The target is a periplasmic protein from Helicobacter.

Target sequence: MCTGLLAESNPFESKSDKELIDMAGKVVPNQVPDYKMELYKRTKKMKPEQRKKFYEKVMASADKNTANMTMEDFGKRMEAIHAAMKARIAKMTRAQFKASGLFWDRGPHGPGCPCDHGPHGDHKPPHPHD

Starting antibody Fv: VH: EVQLVQSGAEVKKPGESLKISCKGSGYGDDDPWTGWVRQMPGKGLEWMGIINFYNFMARYSPSFQGQVTISADKSISTAYLQWSSLKASDTAMYYCARISEELGSGDVFQYWGQGTLVTVSS VL: QSVLTQPPSVSGAPGQRVTISCTGSSSLTRKSDDVHWYQQLPGTAPKLLIYGNKNRPSGVPDRFSGSKSGTSASLAITGLQSEDEADYYCQSEDYFLGLFVFGGGTKLTVL

This is the structural model for those sequences.
Amino acid sequence: MCTGLLAESNPFESKSDKELIDMAGKVVPNQVPDYKMELYKRTKKMKPEQRKKFYEKVMASADKNTANMTMEDFGKRMEAIHAAMKARIAKMTRAQFKASGLFWDRGPHGPGCPCDHGPHGDHKPPHPHD
Amino acid sequence: EVQLVQSGAEVKKPGESLKISCKGSGYGDDDPWTGWVRQMPGKGLEWMGIINFYNFMARYSPSFQGQVTISADKSISTAYLQWSSLKASDTAMYYCARISEELGSGDVFQYWGQGTLVTVSS
Amino acid sequence: QSVLTQPPSVSGAPGQRVTISCTGSSSLTRKSDDVHWYQQLPGTAPKLLIYGNKNRPSGVPDRFSGSKSGTSASLAITGLQSEDEADYYCQSEDYFLGLFVFGGGTKLTVL
Repeated sequence: MCTGLLAESNPFESKSDKELIDMAGKVVPNQVPDYKMELYKRTKKMKPEQRKKFYEKVMASADKNTANMTMEDFGKRMEAIHAAMKARIAKMTRAQFKASGLFWDRGPHGPGCPCDHGPHGDHKPPHPHD
Repeated sequence: EVQLVQSGAEVKKPGESLKISCKGSGYGDDDPWTGWVRQMPGKGLEWMGIINFYNFMARYSPSFQGQVTISADKSISTAYLQWSSLKASDTAMYYCARISEELGSGDVFQYWGQGTLVTVSS
Repeated sequence: QSVLTQPPSVSGAPGQRVTISCTGSSSLTRKSDDVHWYQQLPGTAPKLLIYGNKNRPSGVPDRFSGSKSGTSASLAITGLQSEDEADYYCQSEDYFLGLFVFGGGTKLTVL
């Protein structure tokens, strides 16, 4: 019965690109692996420039949607997502892991986000003039 | 066989710019993550940042945010580490390292370049 | 501040067992945080030794072993040999801070 679960729909499969972008940062932690796999499925068909812009929108949306969380609640969310990701990956074969796109996707906001920040809330140092 | 080959040693003066490279080979079509690690003379390893070759987004250690630029050119499988204005305190060995997708872990550096020695002195 | 603390040095005679500790702060040592170990021989790049707390990549002898309990991880080397003289680093990803963190390193001397 395990293959039937993988053959069943990803719950995000019917969402538009705009809907996927708008829900970044709001996805229930246990569903984040499916959300990230759907993002990969959509974006692997894009040209590199389009893919970069898509993920920039995802990261901006995630930042906006989590901006009002207390640092405590944000930390709990990050830990729950981390645990869900590890649990999902642990059940995959190496081939499934490579096909899922999860090997490149890190953190609760998505891959390579420069907006990741710690419990202090600092994201970037002040930008000095040249 | 996976290899990371870094550009050669550099001797620079304070205030000069520098861009060093890390060329990868021997892995699949997707080059997910290459990181940069500093080792000051006689000191330990310090993670500087990491770049994703899928979407070209970089993430920096807070200690290095705004101090260096990490970039990539996927067409030649190369990551870069760049300073706009070197300081004497930038004298160090710099390693690139690649996250392993083969080990099923997204947080371990399986492959390392040979290092690039950067010397910054008057 | 996320910190992985290692003893600065350890020593042992050939054939003996040594252990190297790696202790994180409470913010780093969540149950989901894996610890990895690297060996750096003099004048060389680091090499992966242990990943996911306890797993050996291909080519690493079974006299190297790793474990993790709570906020502490440990690397054990049995049957110590002169070629084991190197610097050893633990590493983790602090998922809460979004950072990769290395321990300060441990110099192993073989007497």

All effects on binding described here, and the structures behind them, are computed predictions rather than laboratory measurements.

The first candidate puts phenylalanine in place of heavy chain (HC) Glu101, with asparagine, tyrosine and leucine in place of light chain (LC) Lys54, Phe96 and Phe100, numbering each chain sequentially. The set is predicted to be neutral, so the start remains the running best. LC Tyr96 adds a hydrogen bond to the backbone of target Met71, and HC Phe101 trades target Lys98 for Phe97. HC Pro32 loses target Phe103 and Trp104, which may cancel any gain.

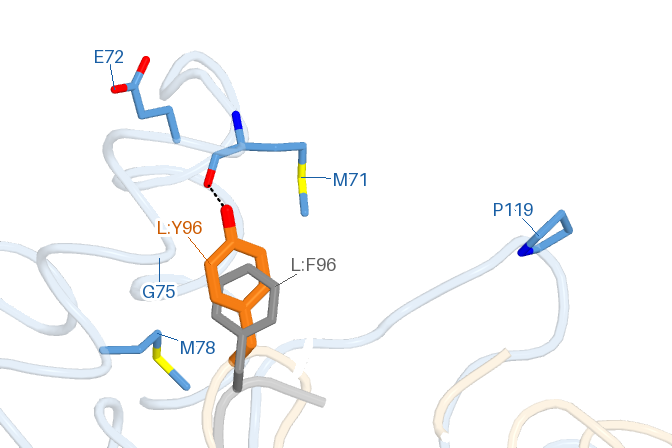
Tyrosine (orange) in place of LC Phe96 (gray), with target Met71, Gly75 and Met78 in blue. The close-ups each come from a single predicted structure, whose polar contacts are dashed; some don't hold up in repeat predictions, and the text doesn't count them.

Valines in place of HC Trp33 and Tyr54, tyrosine in place of HC Arg59 and tryptophan in place of LC Asp34 are computed to be highly unfavorable. No reliable complex emerges, so only the old contacts offer clues. HC Tyr54 lies against target Tyr40, Thr43, Lys44, Arg51, Tyr55 and Trp104, a site valine is probably too short to fill. The salt bridge from HC Arg59 to target Asp116 also becomes impossible.

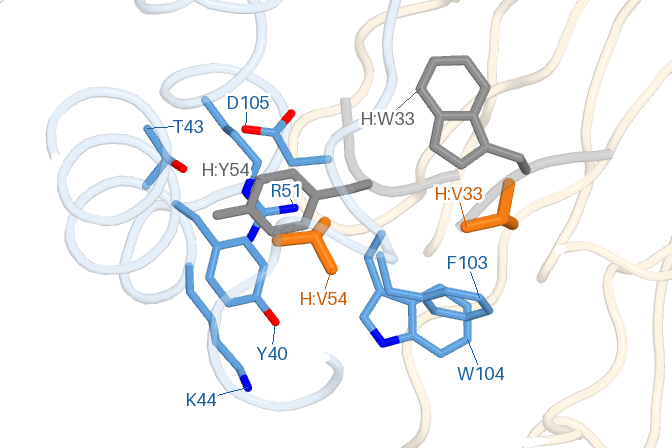
Valines in place of HC Tyr54 and Trp33, with target Tyr40, Arg51 and Trp104.

With isoleucines in place of HC Glu101 and Leu103 and valine in place of HC Gly104, the next candidate is predicted to bind more tightly and becomes the running best. HC Val104 reaches target Ile89 and Phe97, hydrophobic surface that glycine leaves unused. Target Arg106 gains hydrogen bonds to the backbone of HC Ile103 and Val104, plus a salt bridge with HC Asp107. Both effects plausibly help, though no change is tested alone.

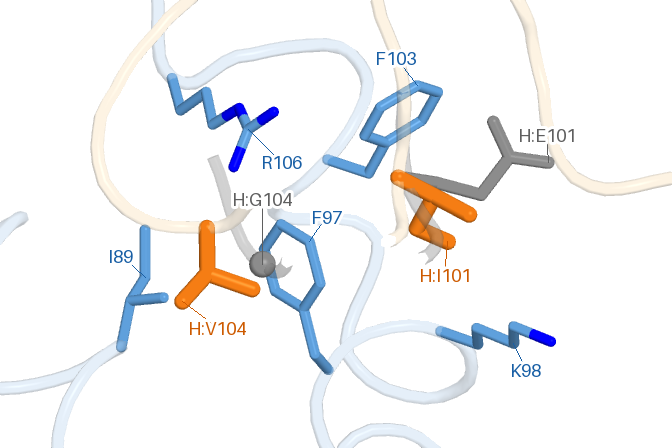
Isoleucine and valine in place of HC Glu101 and Gly104, with target Ile89, Phe97, Phe103 and Arg106.

Isoleucine in place of HC Tyr54, tryptophan in place of HC Ile101 and phenylalanine in place of HC Val104 are predicted to diminish binding sharply. The antibody cannot be placed with confidence. Isoleucine lacks tyrosine's ring and hydrogen-bonding hydroxyl, and the two new aromatics might crowd the surface around target Phe97 and Phe103.

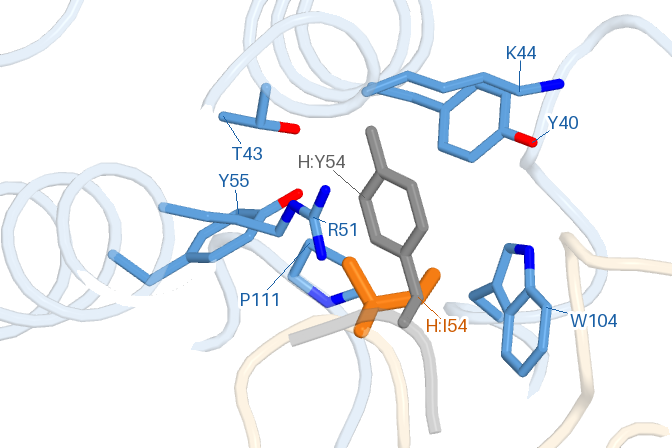
Isoleucine in place of HC Tyr54, with target Tyr40, Thr43, Lys44 and Trp104.

A candidate carrying methionine in place of HC Ile99, tyrosines in place of HC Ile101 and Gly106, and aspartate in place of LC Phe96 underperforms in silico. The LC Phe96 ring rests on target Met71 and Gly75, whereas aspartate only grazes that nonpolar patch, which probably suits its charge poorly. HC position 101 also loses target Lys98, and HC Glu102 its salt bridge to target Arg94.

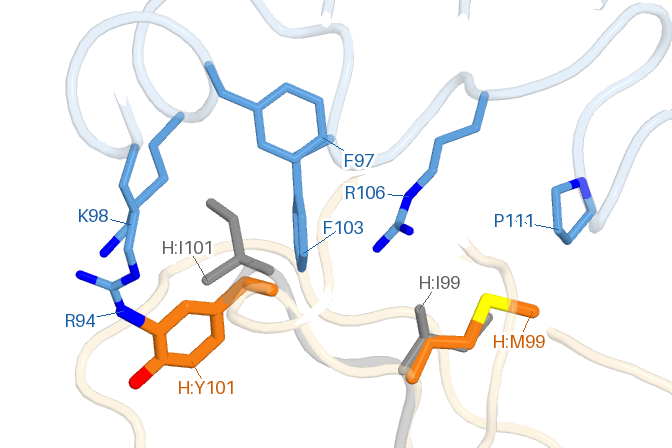
Tyrosine and methionine in place of HC Ile101 and Ile99, with target Lys98, Phe103 and Arg106.

Glutamine, glutamate and isoleucine in place of LC Arg30, Tyr95 and Leu99 are predicted to be deleterious. LC Glu95 hydrogen-bonds to target His82 where tyrosine had packed against it, suggesting that a polar link does not repay the lost packing. The other two positions make at most glancing contact, before or after.

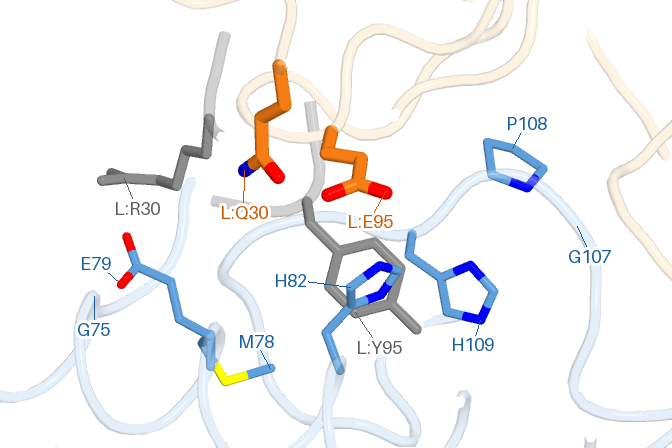
Glutamate and glutamine in place of LC Tyr95 and Arg30, with target Glu79, His82 and Pro108.

Next come aspartate, valine and glycine in place of HC Asn52, Met57 and Ser105, with alanine in place of LC Leu99. This candidate is predicted to bind more weakly. HC Asn52 hydrogen-bonds to the backbone of target Trp104, and aspartate, lacking the amide donor, loses that bond. The shorter HC Val57 keeps target Met59 but no longer reaches Tyr55 or Glu56.

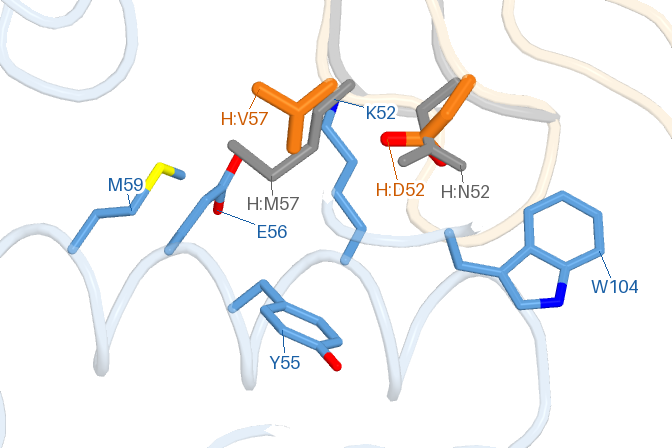
Valine and aspartate in place of HC Met57 and Asn52, with target Tyr55, Met59 and Trp104.

Putting alanine, valine and glutamine in place of HC Tyr54, Ile101 and Asp107 is computed to be strongly unfavorable. There is no trustworthy structure to inspect. Alanine would leave the tyrosine's site largely empty, however, and neutral glutamine cannot keep the salt bridge to target Arg106.

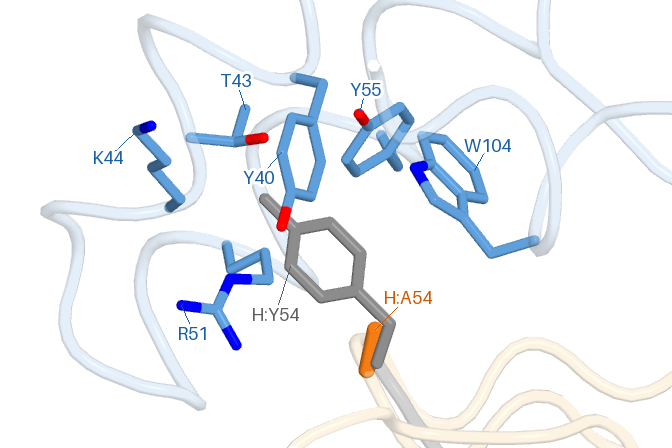
Alanine in place of HC Tyr54, overlaid on the running best's pose, with target Tyr40, Arg51 and Trp104.

Tyrosine, isoleucine and glutamate in place of HC Phe56, Met57 and Ser100, plus tryptophan in place of LC Phe96, are predicted to be neutral and are not kept. Most contacts survive: HC Ile57 covers the same residues as methionine, and HC Glu100 retains a backbone hydrogen bond to target Arg106. HC Tyr56 adds target Lys52, while LC Trp96 holds target Gly75 but loses Met71.

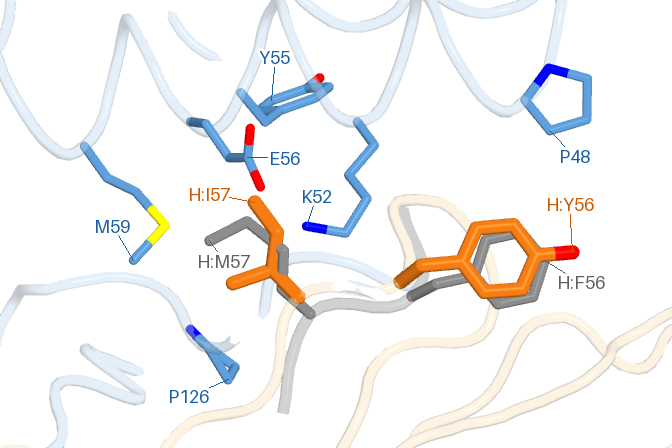
Isoleucine and tyrosine in place of HC Met57 and Phe56, with target Pro48, Lys52 and Tyr55.

Glycine and leucine in place of HC Asn55 and Phe56, with methionine and isoleucine in place of LC Ser32 and Tyr95, are predicted to boost binding, giving a new running best. The HC changes give up packing against target Tyr55 and Pro48, and LC Met32 makes no lasting contact. As the complex resettles, though, LC Ile95 keeps target His82 and gains a backbone hydrogen bond to His109. LC Asp33 now bonds to target His82, and HC Met57 meets target Gly112. The benefit may come from this repositioning.

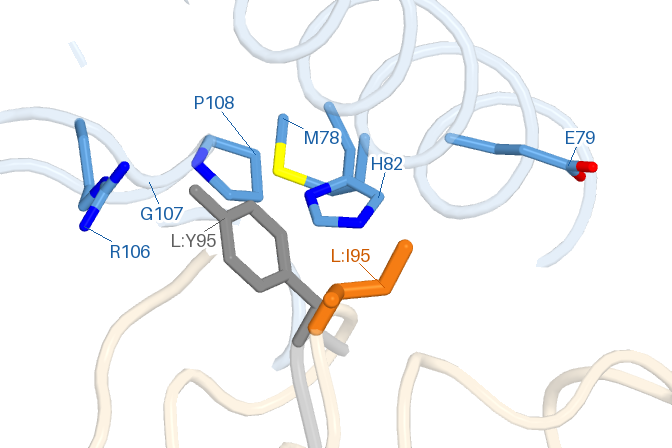
Isoleucine in place of LC Tyr95, with target Met78, His82 and Pro108.

Restoring asparagine, leucine and glycine in place of HC Gly55, Ile103 and Val104, alongside tyrosine in place of LC Phe96, is computed to be unfavorable. HC Asn55 picks up target Arg51 and Tyr55, but HC Gly104 loses target Ile89, Phe97 and Arg106, which probably matters more. LC Tyr96 also drops a backbone hydrogen bond to target His109.

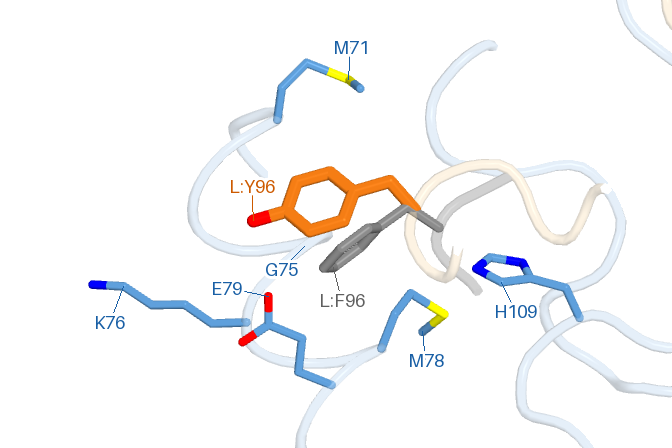
Tyrosine in place of LC Phe96, with target Met71, Gly75 and His109.

With tyrosine in place of HC Phe109, and serine and glycine in place of LC Ile95 and Phe96, the antibody is predicted to bind far more weakly. HC position 109 stays off the target either way. The two small LC residues merely brush the target helix from Phe74 to Glu79, and both backbone bonds to target His109 disappear, so this loop appears to need bulk.

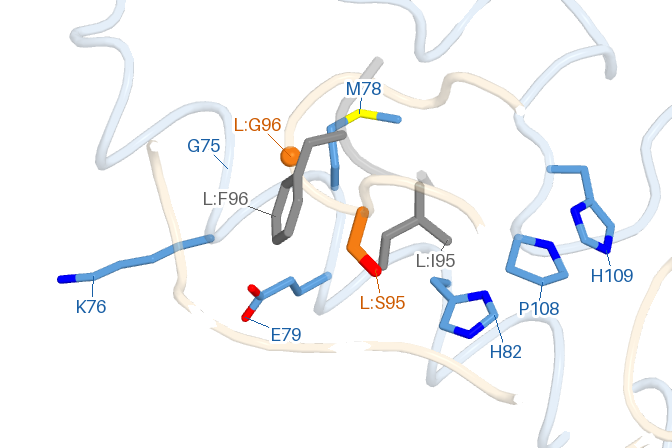
Glycine and serine in place of LC Phe96 and Ile95, with target Gly75, Met78 and His82.

Another candidate has serines in place of HC Leu56 and LC Asp33, and tyrosine in place of LC Ile95. It underperforms in silico by a wide margin. LC Tyr95 spreads over target Met78, Glu79, His82 and Pro108, but LC Ser33 forfeits aspartate's hydrogen bond to target His82 and salt bridge to Lys86. That is a likely cause, although the backbone bonds to target His109 and the link from HC Tyr54 to the target Tyr40 backbone also go.

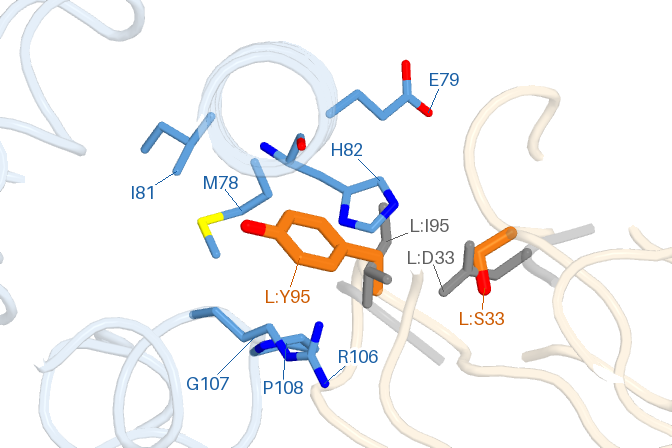
Tyrosine and serine in place of LC Ile95 and Asp33, with target Met78, Glu79 and His82.

Lysine and phenylalanine in place of HC Ala58 and Ile101, with aspartate in place of LC Phe96, are predicted to be severely deleterious. Contacts at the two HC positions change little. LC Asp96 loses target Gly75 and His109 and sits beside Glu79, where repulsion between negative charges probably adds to the cost of removing the ring.

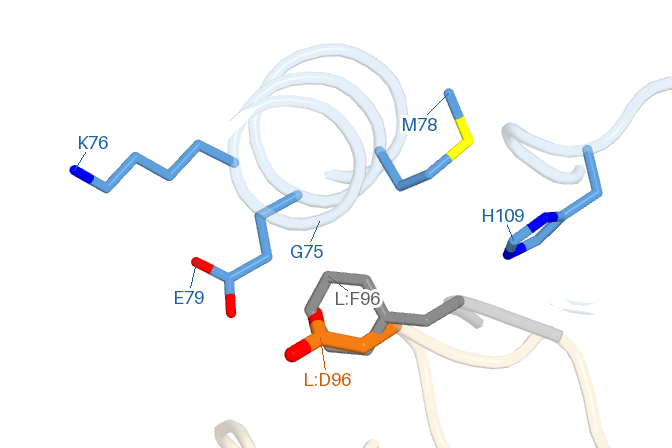
Aspartate in place of LC Phe96, with target Gly75, Glu79 and His109.

Leucine, phenylalanine and tyrosine in place of HC Tyr54, Ala58 and Val104, plus isoleucine in place of LC Phe96, are predicted to diminish binding greatly. HC Leu54 retains only packing against target Trp104 and a backbone bond to Arg51. HC Tyr104 loses target Phe97 and Arg106, while LC Ile96 preserves the earlier contacts. New contacts from HC Phe58 to target Gly112 and Pro114 apparently cannot compensate.

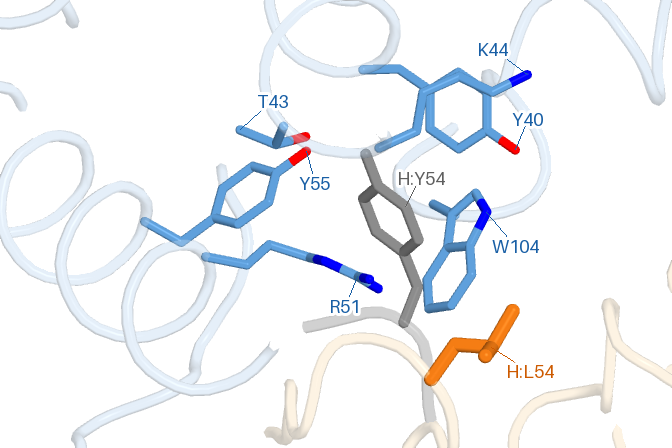
Leucine in place of HC Tyr54, with target Tyr40, Thr43, Arg51 and Trp104.

Asparagine and phenylalanine in place of HC Trp33 and Leu56, with tyrosine in place of LC Ile95, are computed to be favorable and are kept. HC Asn33 preserves tryptophan's packing and hydrogen bond with target Trp104, and HC Phe56 regains target Pro48. LC Tyr95 covers target Met78, Glu79, His82 and Pro108, this time with LC Asp33 present. The contrast suggests that the serines, more than the tyrosine, caused that earlier drop.

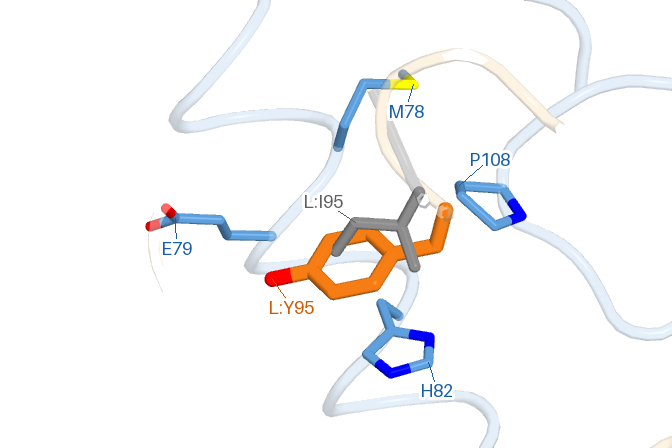
Tyrosine in place of LC Ile95, with target Met78, Glu79, His82 and Pro108.

This candidate is the best overall, predicted to bind far more tightly than the start: VH: EVQLVQSGAEVKKPGESLKISCKGSGYGDDDPNTGWVRQMPGKGLEWMGIINFYGFMARYSPSFQGQVTISADKSISTAYLQWSSLKASDTAMYYCARISIEIVSGDVFQYWGQGTLVTVSS VL: QSVLTQPPSVSGAPGQRVTISCTGSSSLTRKMDDVHWYQQLPGTAPKLLIYGNKNRPSGVPDRFSGSKSGTSASLAITGLQSEDEADYYCQSEDYFLGLFVFGGGTKLTVL

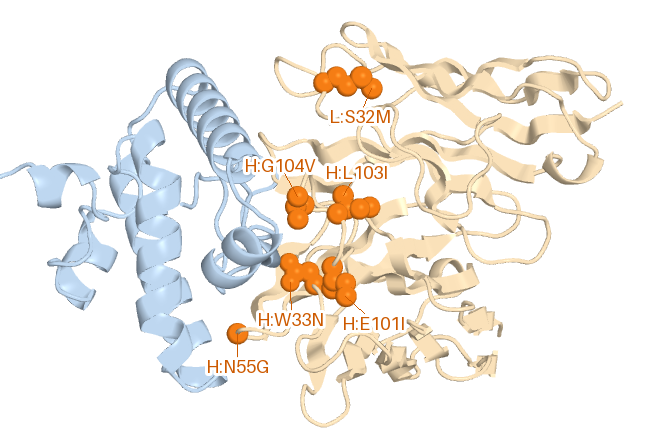
The final complex, with the target pale blue, the antibody pale orange and side chains that differ from the start as orange spheres.

The changes carried through are HC Asn33, Gly55, Ile101, Ile103 and Val104, and LC Met32. All arrive in groups, so their individual roles are inferred.

On the HC, the predictions favor Tyr54, whose ring and hydroxyl fit among target Tyr40, Thr43, Lys44 and Arg51. They also favor a compact hydrophobic residue at HC 104 against target Phe97, an acid at HC 107 for target Arg106, and hydrogen-bond donors at HC 33 and 52 beside target Trp104. On the LC, they favor Asp33 for target His82 and Lys86, tyrosine or isoleucine at LC 95, and an aromatic ring at LC 96 against the target helix around Gly75.

The combinations predicted to do worst put an aliphatic residue at HC 54, remove the acid at LC 33, or strip the bulk from LC 95 and 96. Negative charge at those last two positions, near target Glu79, is also best avoided.